Fitting an antibody to an arginine-rich helix

Arginine is a complicated thing to bind: its tip is charged and donates hydrogen bonds, while its stem packs like a hydrocarbon. Our target, a DUF2188 domain-containing protein from Caulobacteraceae, presents several arginines among the hydrophobic residues of a helix and its neighbouring strands. The binder is an antibody Fv. All structures and binding effects described here are computed, not measured.

Target: MQKLFEIVPRRGAWDVVHNHVGFRRYPEKREAIRVALLLGRMQLRLADEAEVVLRDGSGAPRARRHYSPDGGQGLQH

Starting antibody: VH: QVQLVQSGAEVKKPGSSVKVSCKTSGGTFSYYIINWVRQAPGQGPEWMGRVLVILGSANYAQKFQGRITITADKSTSTAYMELSSLTSEDTAIYYCARIAFLGDNYNREYWGQGTLVTVSS VL: QSVLTQPPSASGTPGQRVTISCSGSSSNFGGIDINWYQHLPGTAPKLLMSSDGSRASGVPARFSGSKSGTSASLAISGLRSEDEADYYCASNDYFKETTVFGGGTKLTVL

The two are predicted to dock like this:
Amino acid sequence: MQKLFEIVPRRGAWDVVHNHVGFRRYPEKREAIRVALLLGRMQLRLADEAEVVLRDGSGAPRARRHYSPDGGQGLQH
Amino acid sequence: QVQLVQSGAEVKKPGSSVKVSCKTSGGTFSYYIINWVRQAPGQGPEWMGRVLVILGSANYAQKFQGRITITADKSTSTAYMELSSLTSEDTAIYYCARIAFLGDNYNREYWGQGTLVTVSS
Amino acid sequence: QSVLTQPPSASGTPGQRVTISCSGSSSNFGGIDINWYQHLPGTAPKLLMSSDGSRASGVPARFSGSKSGTSASLAISGLRSEDEADYYCASNDYFKETTVFGGGTKLTVL
């Protein structure tokens, strides 16, 4: 199953969101990014695909990273 | 208190490999990123790569991709950087540095003493 | 891929305010921050400004930094002879998990 993790700005902070449900809020953008990327990489240990999406204040995707267990295709480094 | 102690200086021949160790003390090793940076004579610092200790996952600068391996041993709180296919242009002081992965310690970086690697025939 | 451009040199007299610029060739909303390092010969680089914009531990308040997009500036007020050093900016791309150093600025205190 593909897991989706999103990093969204909200009220002067940054949320990591999973399956449209807020997972955790971080005061700093880099913290939210680091946690979301960690969660995405951990899905590979469960043999799941994952996608991590950074969104801006309008909701537009600004960056994506895909994790695939079948050879690490995409930006897993 | 917090210390990063690197292995001693090495003299290597072209075409060989070097493995530099970086033993850390203070804090919980798994909470950190270990950066590797080198500085050749007359040049500025050059980031080589890093390891995220909790996962053992590494990221490398493109220049070194294919001949660098960075690892972490949680049982000894030691990070390693191995660079293969050495040339004289790899002569440099090699540094490790510890940075918190998360939390309010972002304004603290701790650096090892440096390891001189000389590549000559 | 990203290139950080710094002026190769800067100078000032004691008591002056000097600034050192750092500019990137690319923009990434994904989490590029700029750190500043002081480098003295024979020592490891010393972090001056962390990636969250604050001064590193033990750095005097006369050092300050600003950032706009992929550009940053380090300011040194009340310049002292001991500030004569090489200064490097470094970009951290948290999404790509990579770091790039600038070419450096040699600061001379006249």

Numbering is sequential along each chain. Antibody residues are marked heavy or light, and the starting design is our first lead.

Are light S51Y and F95L tolerated without loss of affinity? No, predicted affinity falls sharply. In the current lead, light Ser51 hydrogen-bonds to target Arg30, and light Phe95 nestles among target Ile33, Leu37, Val52 and Leu54. The mutant cannot be placed reliably, and either substitution could be responsible.

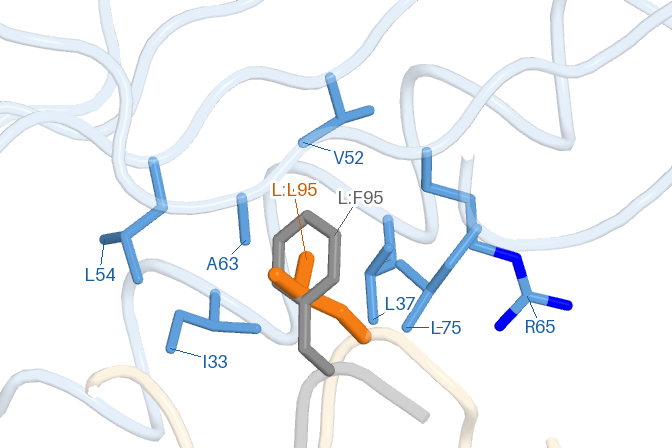
Light F95L near target Ile33, Leu37 and Val52, with the old side chain gray, the new one orange and target residues blue. Only one of the repeated predictions is pictured each time, with dashes for its possible hydrogen bonds; the discussion ignores those that don't recur across predictions.

In which direction does light F29S push binding? Upward, in the prediction, and this mutant becomes the current lead. Light Phe29 rested against target Arg62 and made a backbone hydrogen bond to target Lys29. Serine finds no lasting partner, and light Asp33 loses its salt bridge to target Arg30, so the contacts do not explain the gain.

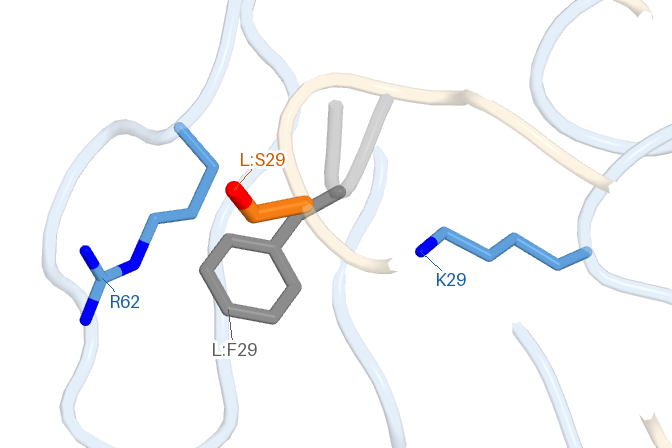
Light F29S with target Lys29 and Arg62.

Is heavy L55Q with light N92E better, worse or the same as the current lead? Better, as modelled, and both substitutions are kept. Heavy Gln55 preserves leucine's packing against target Leu38 and Arg41 while adding a hydrogen bond to that arginine. Light Glu92 forms a salt bridge with target Arg34, where asparagine had no stable contact. Both offer oxygen to an arginine tip, so either may help.

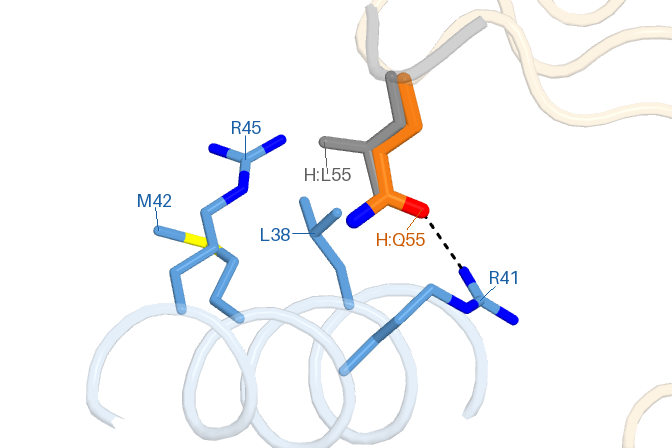
Heavy L55Q with target Leu38, Arg41, Met42 and Arg45.

Can the antibody take light S50T and Y94F without losing affinity? No, predicted affinity drops, and the current lead stays. Light Ser50's hydrogen bond to target Arg30 disappears, as does heavy Ile33's contact with target Arg34. Light Phe94 retains tyrosine's packing on target Arg30 and Ile33 and also reaches Arg34, apparently without making up the difference.

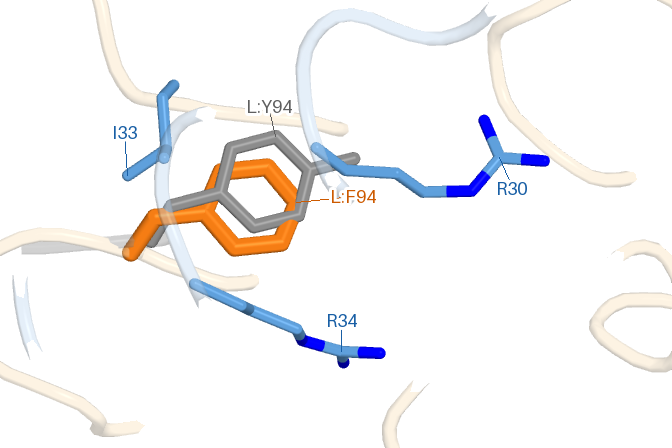
Light Y94F with target Arg30, Ile33 and Arg34.

Which way do heavy Y106E and light D33G move binding? Hardly anywhere, by prediction, so neither is kept. Heavy Tyr106 lay against target Glu28, Arg30 and Glu31, hydrogen-bonding to the first, and glutamate gives all this up. Light position 33 has no persistent contact before or after. The tyrosine may matter less than its contacts suggest.

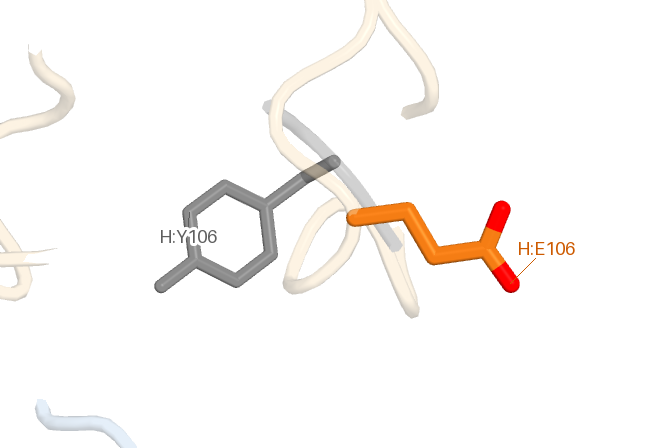
Heavy Y106E, with the old binder laid onto the new pose.

Does light N35V with Y94W bind better than the current lead, worse or the same? Far worse, the prediction says, and it is dropped. Light Asn35 had no regular target partner, while light Tyr94 leaned on target Arg30 and Ile33. No trustworthy pose emerges. Tryptophan might crowd the helix, or valine might disturb the antibody itself.

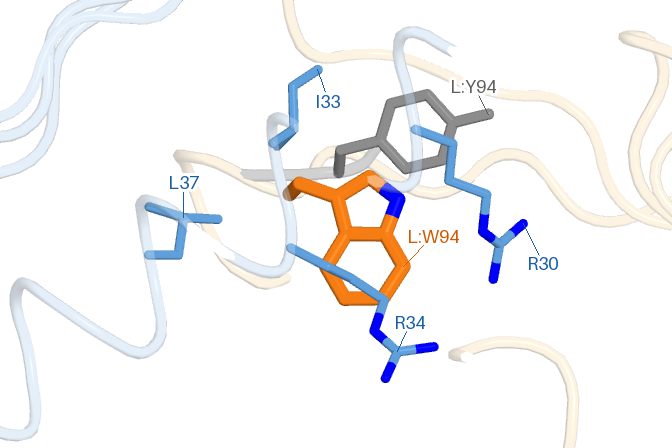
Light Y94W with target Arg30, Ile33, Arg34 and Leu37.

Is light Y94L tolerated? Yes, with predicted affinity about unchanged, so the current lead stands. Leucine covers target Arg30 and Ile33 as tyrosine did. This single substitution suggests that neither the aromatic ring nor its hydroxyl is essential.

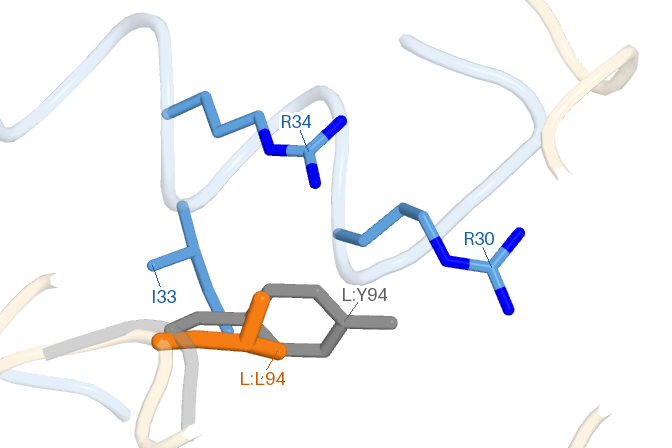
Light Y94L with target Arg30, Ile33 and Arg34.

In which direction do light E92S and Y94N push binding? Steeply downward in the prediction, and both are discarded. Serine lacks the charge that paired light Glu92 with target Arg34, and asparagine offers less nonpolar surface than tyrosine to target Arg30 and Ile33. The mutant has no dependable pose, and the two effects cannot be separated.

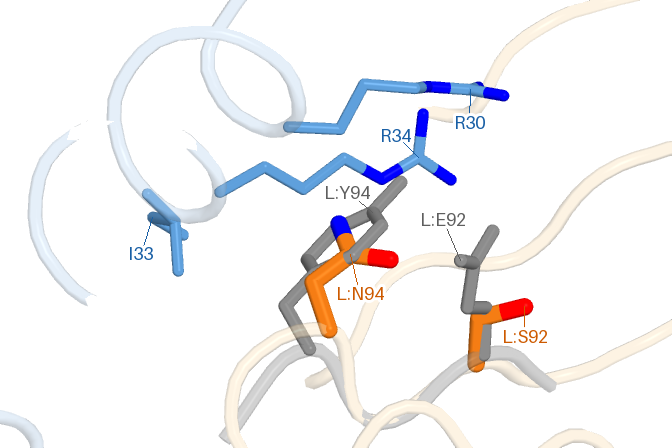
Light Y94N and E92S laid onto the earlier design's pose, with target Arg30, Ile33 and Arg34.

Is light D33E with Y94L better, worse or the same? Better, by prediction, making it the current lead. Light Glu33 lies along target Arg30 and forms a salt bridge that aspartate was no longer making. Light Leu94 maintains the packing against target Arg30 and Ile33. Since Y94L alone changes little, glutamate's extra reach probably supplies the gain.

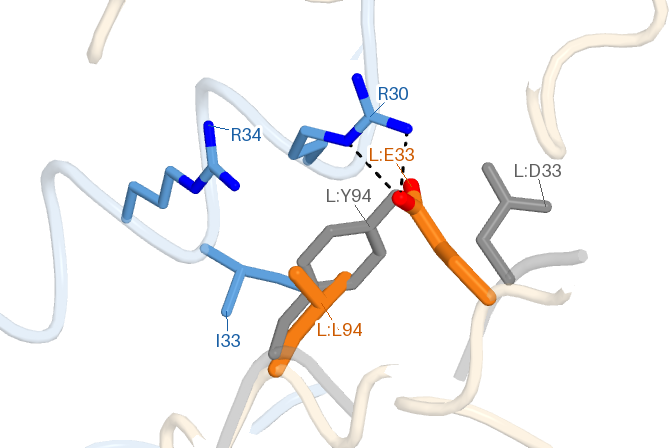
Light Y94L and D33E with target Arg30, Ile33 and Arg34.

Are the reversions heavy Q55L and light L94Y tolerated without loss? No, computed affinity declines, so glutamine and leucine remain. Both restored residues still pack, but heavy Leu55 cannot reproduce glutamine's hydrogen bonds to target Arg41 and the backbone of target Leu38. That is a plausible cause, although light Glu33 also stops packing against target Arg30.

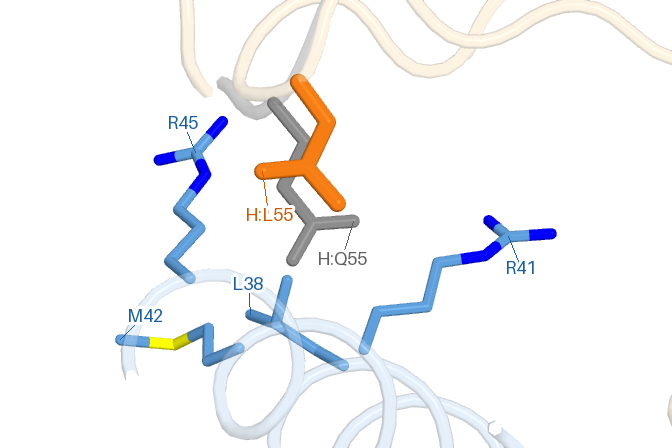
Heavy Q55L with target Leu38, Arg41, Met42 and Arg45.

Where do light N28Y and F95E send binding? Far downward, as predicted affinity goes, and neither is kept. Light Asn28 only grazed target Arg62 and Ala63, whereas light Phe95 filled the hydrophobic pocket between helix and strands. Burying a charge there should be costly, but with two substitutions and no reliable pose, that remains an inference.

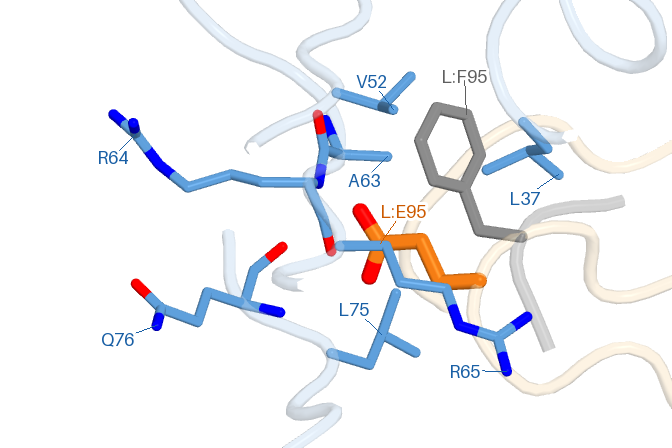
Light F95E laid onto the earlier design's pose, with target Leu37, Val52 and Arg65.

How does light N28D with G31A compare with the current lead? It is predicted to bind better, and takes over. Light Asp28 turns a glancing contact into a backbone hydrogen bond with target Arg62. Light Ala31 brushes target Ile33 as well as Leu54, which glycine already skimmed. Elsewhere, heavy Ser57 gains a hydrogen bond to target Arg41, heavy Tyr106 meets target Glu31, and light Phe95 reaches target Ile7, so the whole interface may settle more snugly.

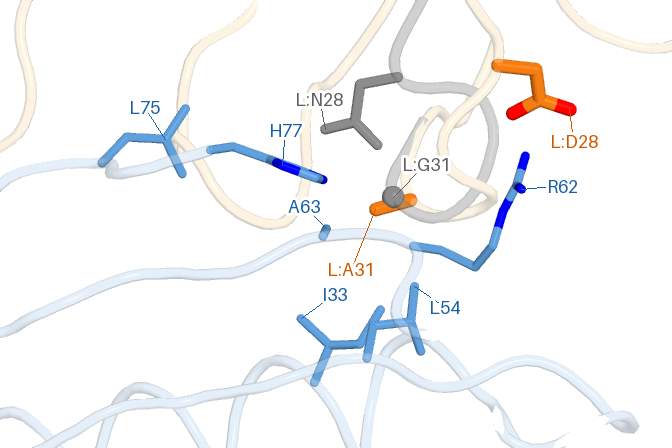
Light N28D and G31A with target Ile33, Leu54, Arg62 and Ala63.

Does affinity survive light D52N? Yes, it is predicted to stay about level, and the current lead is retained. Light Asp52 began with a salt bridge to target Arg30 but by now has no firm contact, so its charge seems dispensable. Asparagine merely skims target Glu28.

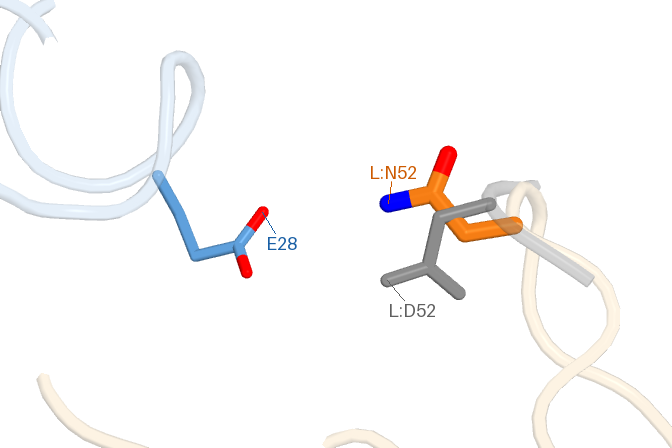
Light D52N with target Glu28.

In which direction do heavy F101W and light F95Y push binding? Sharply downward, by prediction, and the mutant is set aside. Heavy Phe101 lay across target Arg34, Val35 and Leu38, while light Phe95 occupied the pocket. A larger ring or a buried hydroxyl could spoil these fits, but no convincing pose shows which.

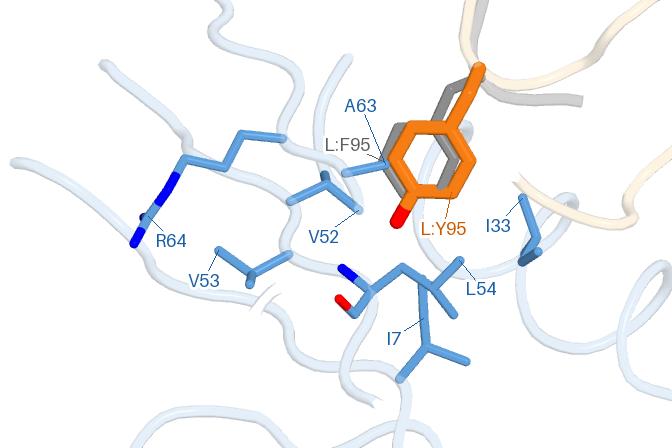
Light F95Y with target Ile7, Ile33, Val52 and Leu54.

Is light S29N better, worse or the same? About the same, as modelled, so serine stays. Where serine lightly touched target Leu54, Arg62 and Ala63, asparagine packs against Ala63 and hydrogen-bonds to target His77. Heavy Tyr106 meanwhile loses its packing with target Glu31, perhaps offsetting any benefit.

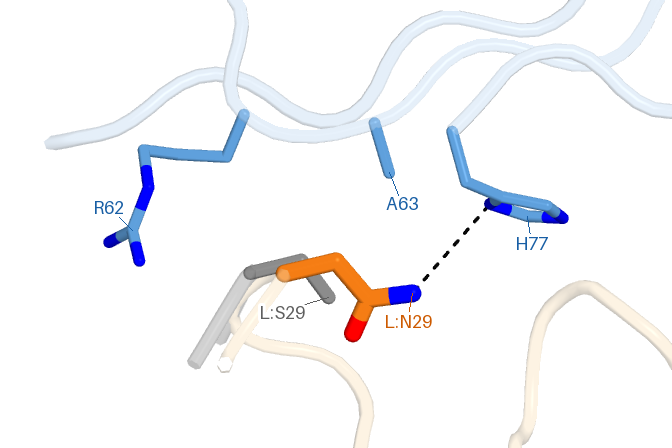
Light S29N with target Arg62, Ala63 and His77.

Are heavy L102M and light E97Q tolerated without loss of affinity? No, predicted affinity falls, and neither is adopted. Heavy Met102 keeps leucine's contacts with target Glu31 and Val35 and adds target Tyr26. Light Gln97, however, trades salt bridges to target Arg41 and Arg65 for a hydrogen bond to the latter. Heavy Gln55 and Ser57 also lose their hydrogen bonds to target Arg41. The missing charge is a likely cause, though it is not tested alone.

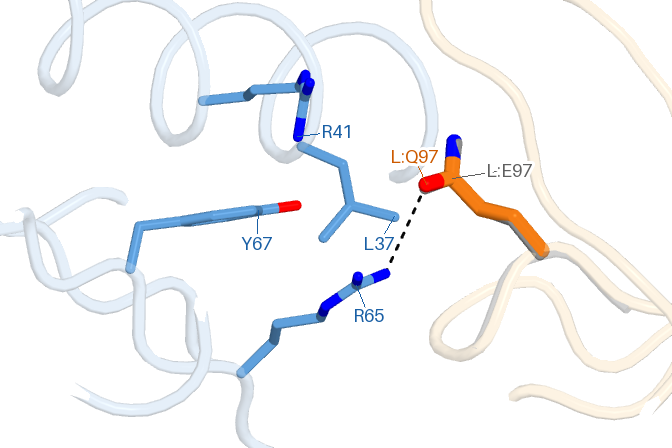
Light E97Q with target Leu37, Arg41, Arg65 and Tyr67.

The best design overall carries heavy L55Q and light N28D, F29S, G31A, D33E, N92E and Y94L. It is predicted to bind far better than the start, with a confidently modelled interface.

Final antibody: VH: QVQLVQSGAEVKKPGSSVKVSCKTSGGTFSYYIINWVRQAPGQGPEWMGRVLVIQGSANYAQKFQGRITITADKSTSTAYMELSSLTSEDTAIYYCARIAFLGDNYNREYWGQGTLVTVSS VL: QSVLTQPPSASGTPGQRVTISCSGSSSDSGAIEINWYQHLPGTAPKLLMSSDGSRASGVPARFSGSKSGTSASLAISGLRSEDEADYYCASEDLFKETTVFGGGTKLTVL

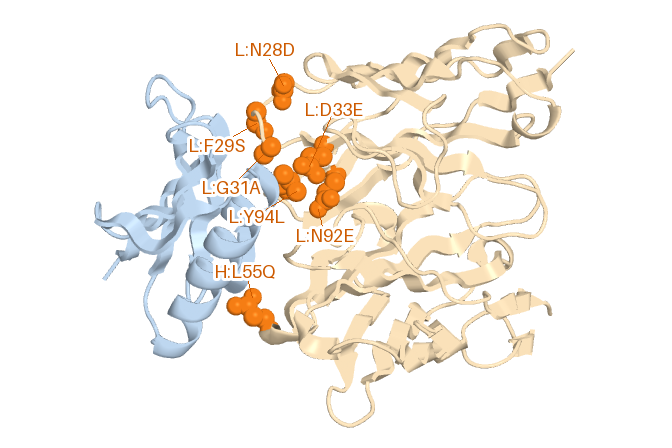
The final complex, with the target pale blue, the binder pale orange and side chains that differ from the start as orange spheres.

For this target, the predictions favor a hydrophobic anchor surrounded by partners for arginine. Light Phe95 fills the pocket between helix and strands, while heavy Phe101 and Leu102 and light Leu94 supply nonpolar packing along the helix. Light-chain glutamates meet the charges: Glu33 pairs with target Arg30, Glu92 with target Arg34, and Glu97 with target Arg41 and Arg65. Heavy position 55 appears to suit glutamine, which both packs and hydrogen-bonds, and light position 29 does better with serine or asparagine than with phenylalanine. Light Asp28 and Ala31 are favored as a pair.

The predictions argue against replacing light Phe95, neutralizing light Glu92 or Glu97, putting tryptophan or asparagine at light position 94, or enlarging heavy Phe101. Each of those warnings comes from paired substitutions, so the blame may be shared.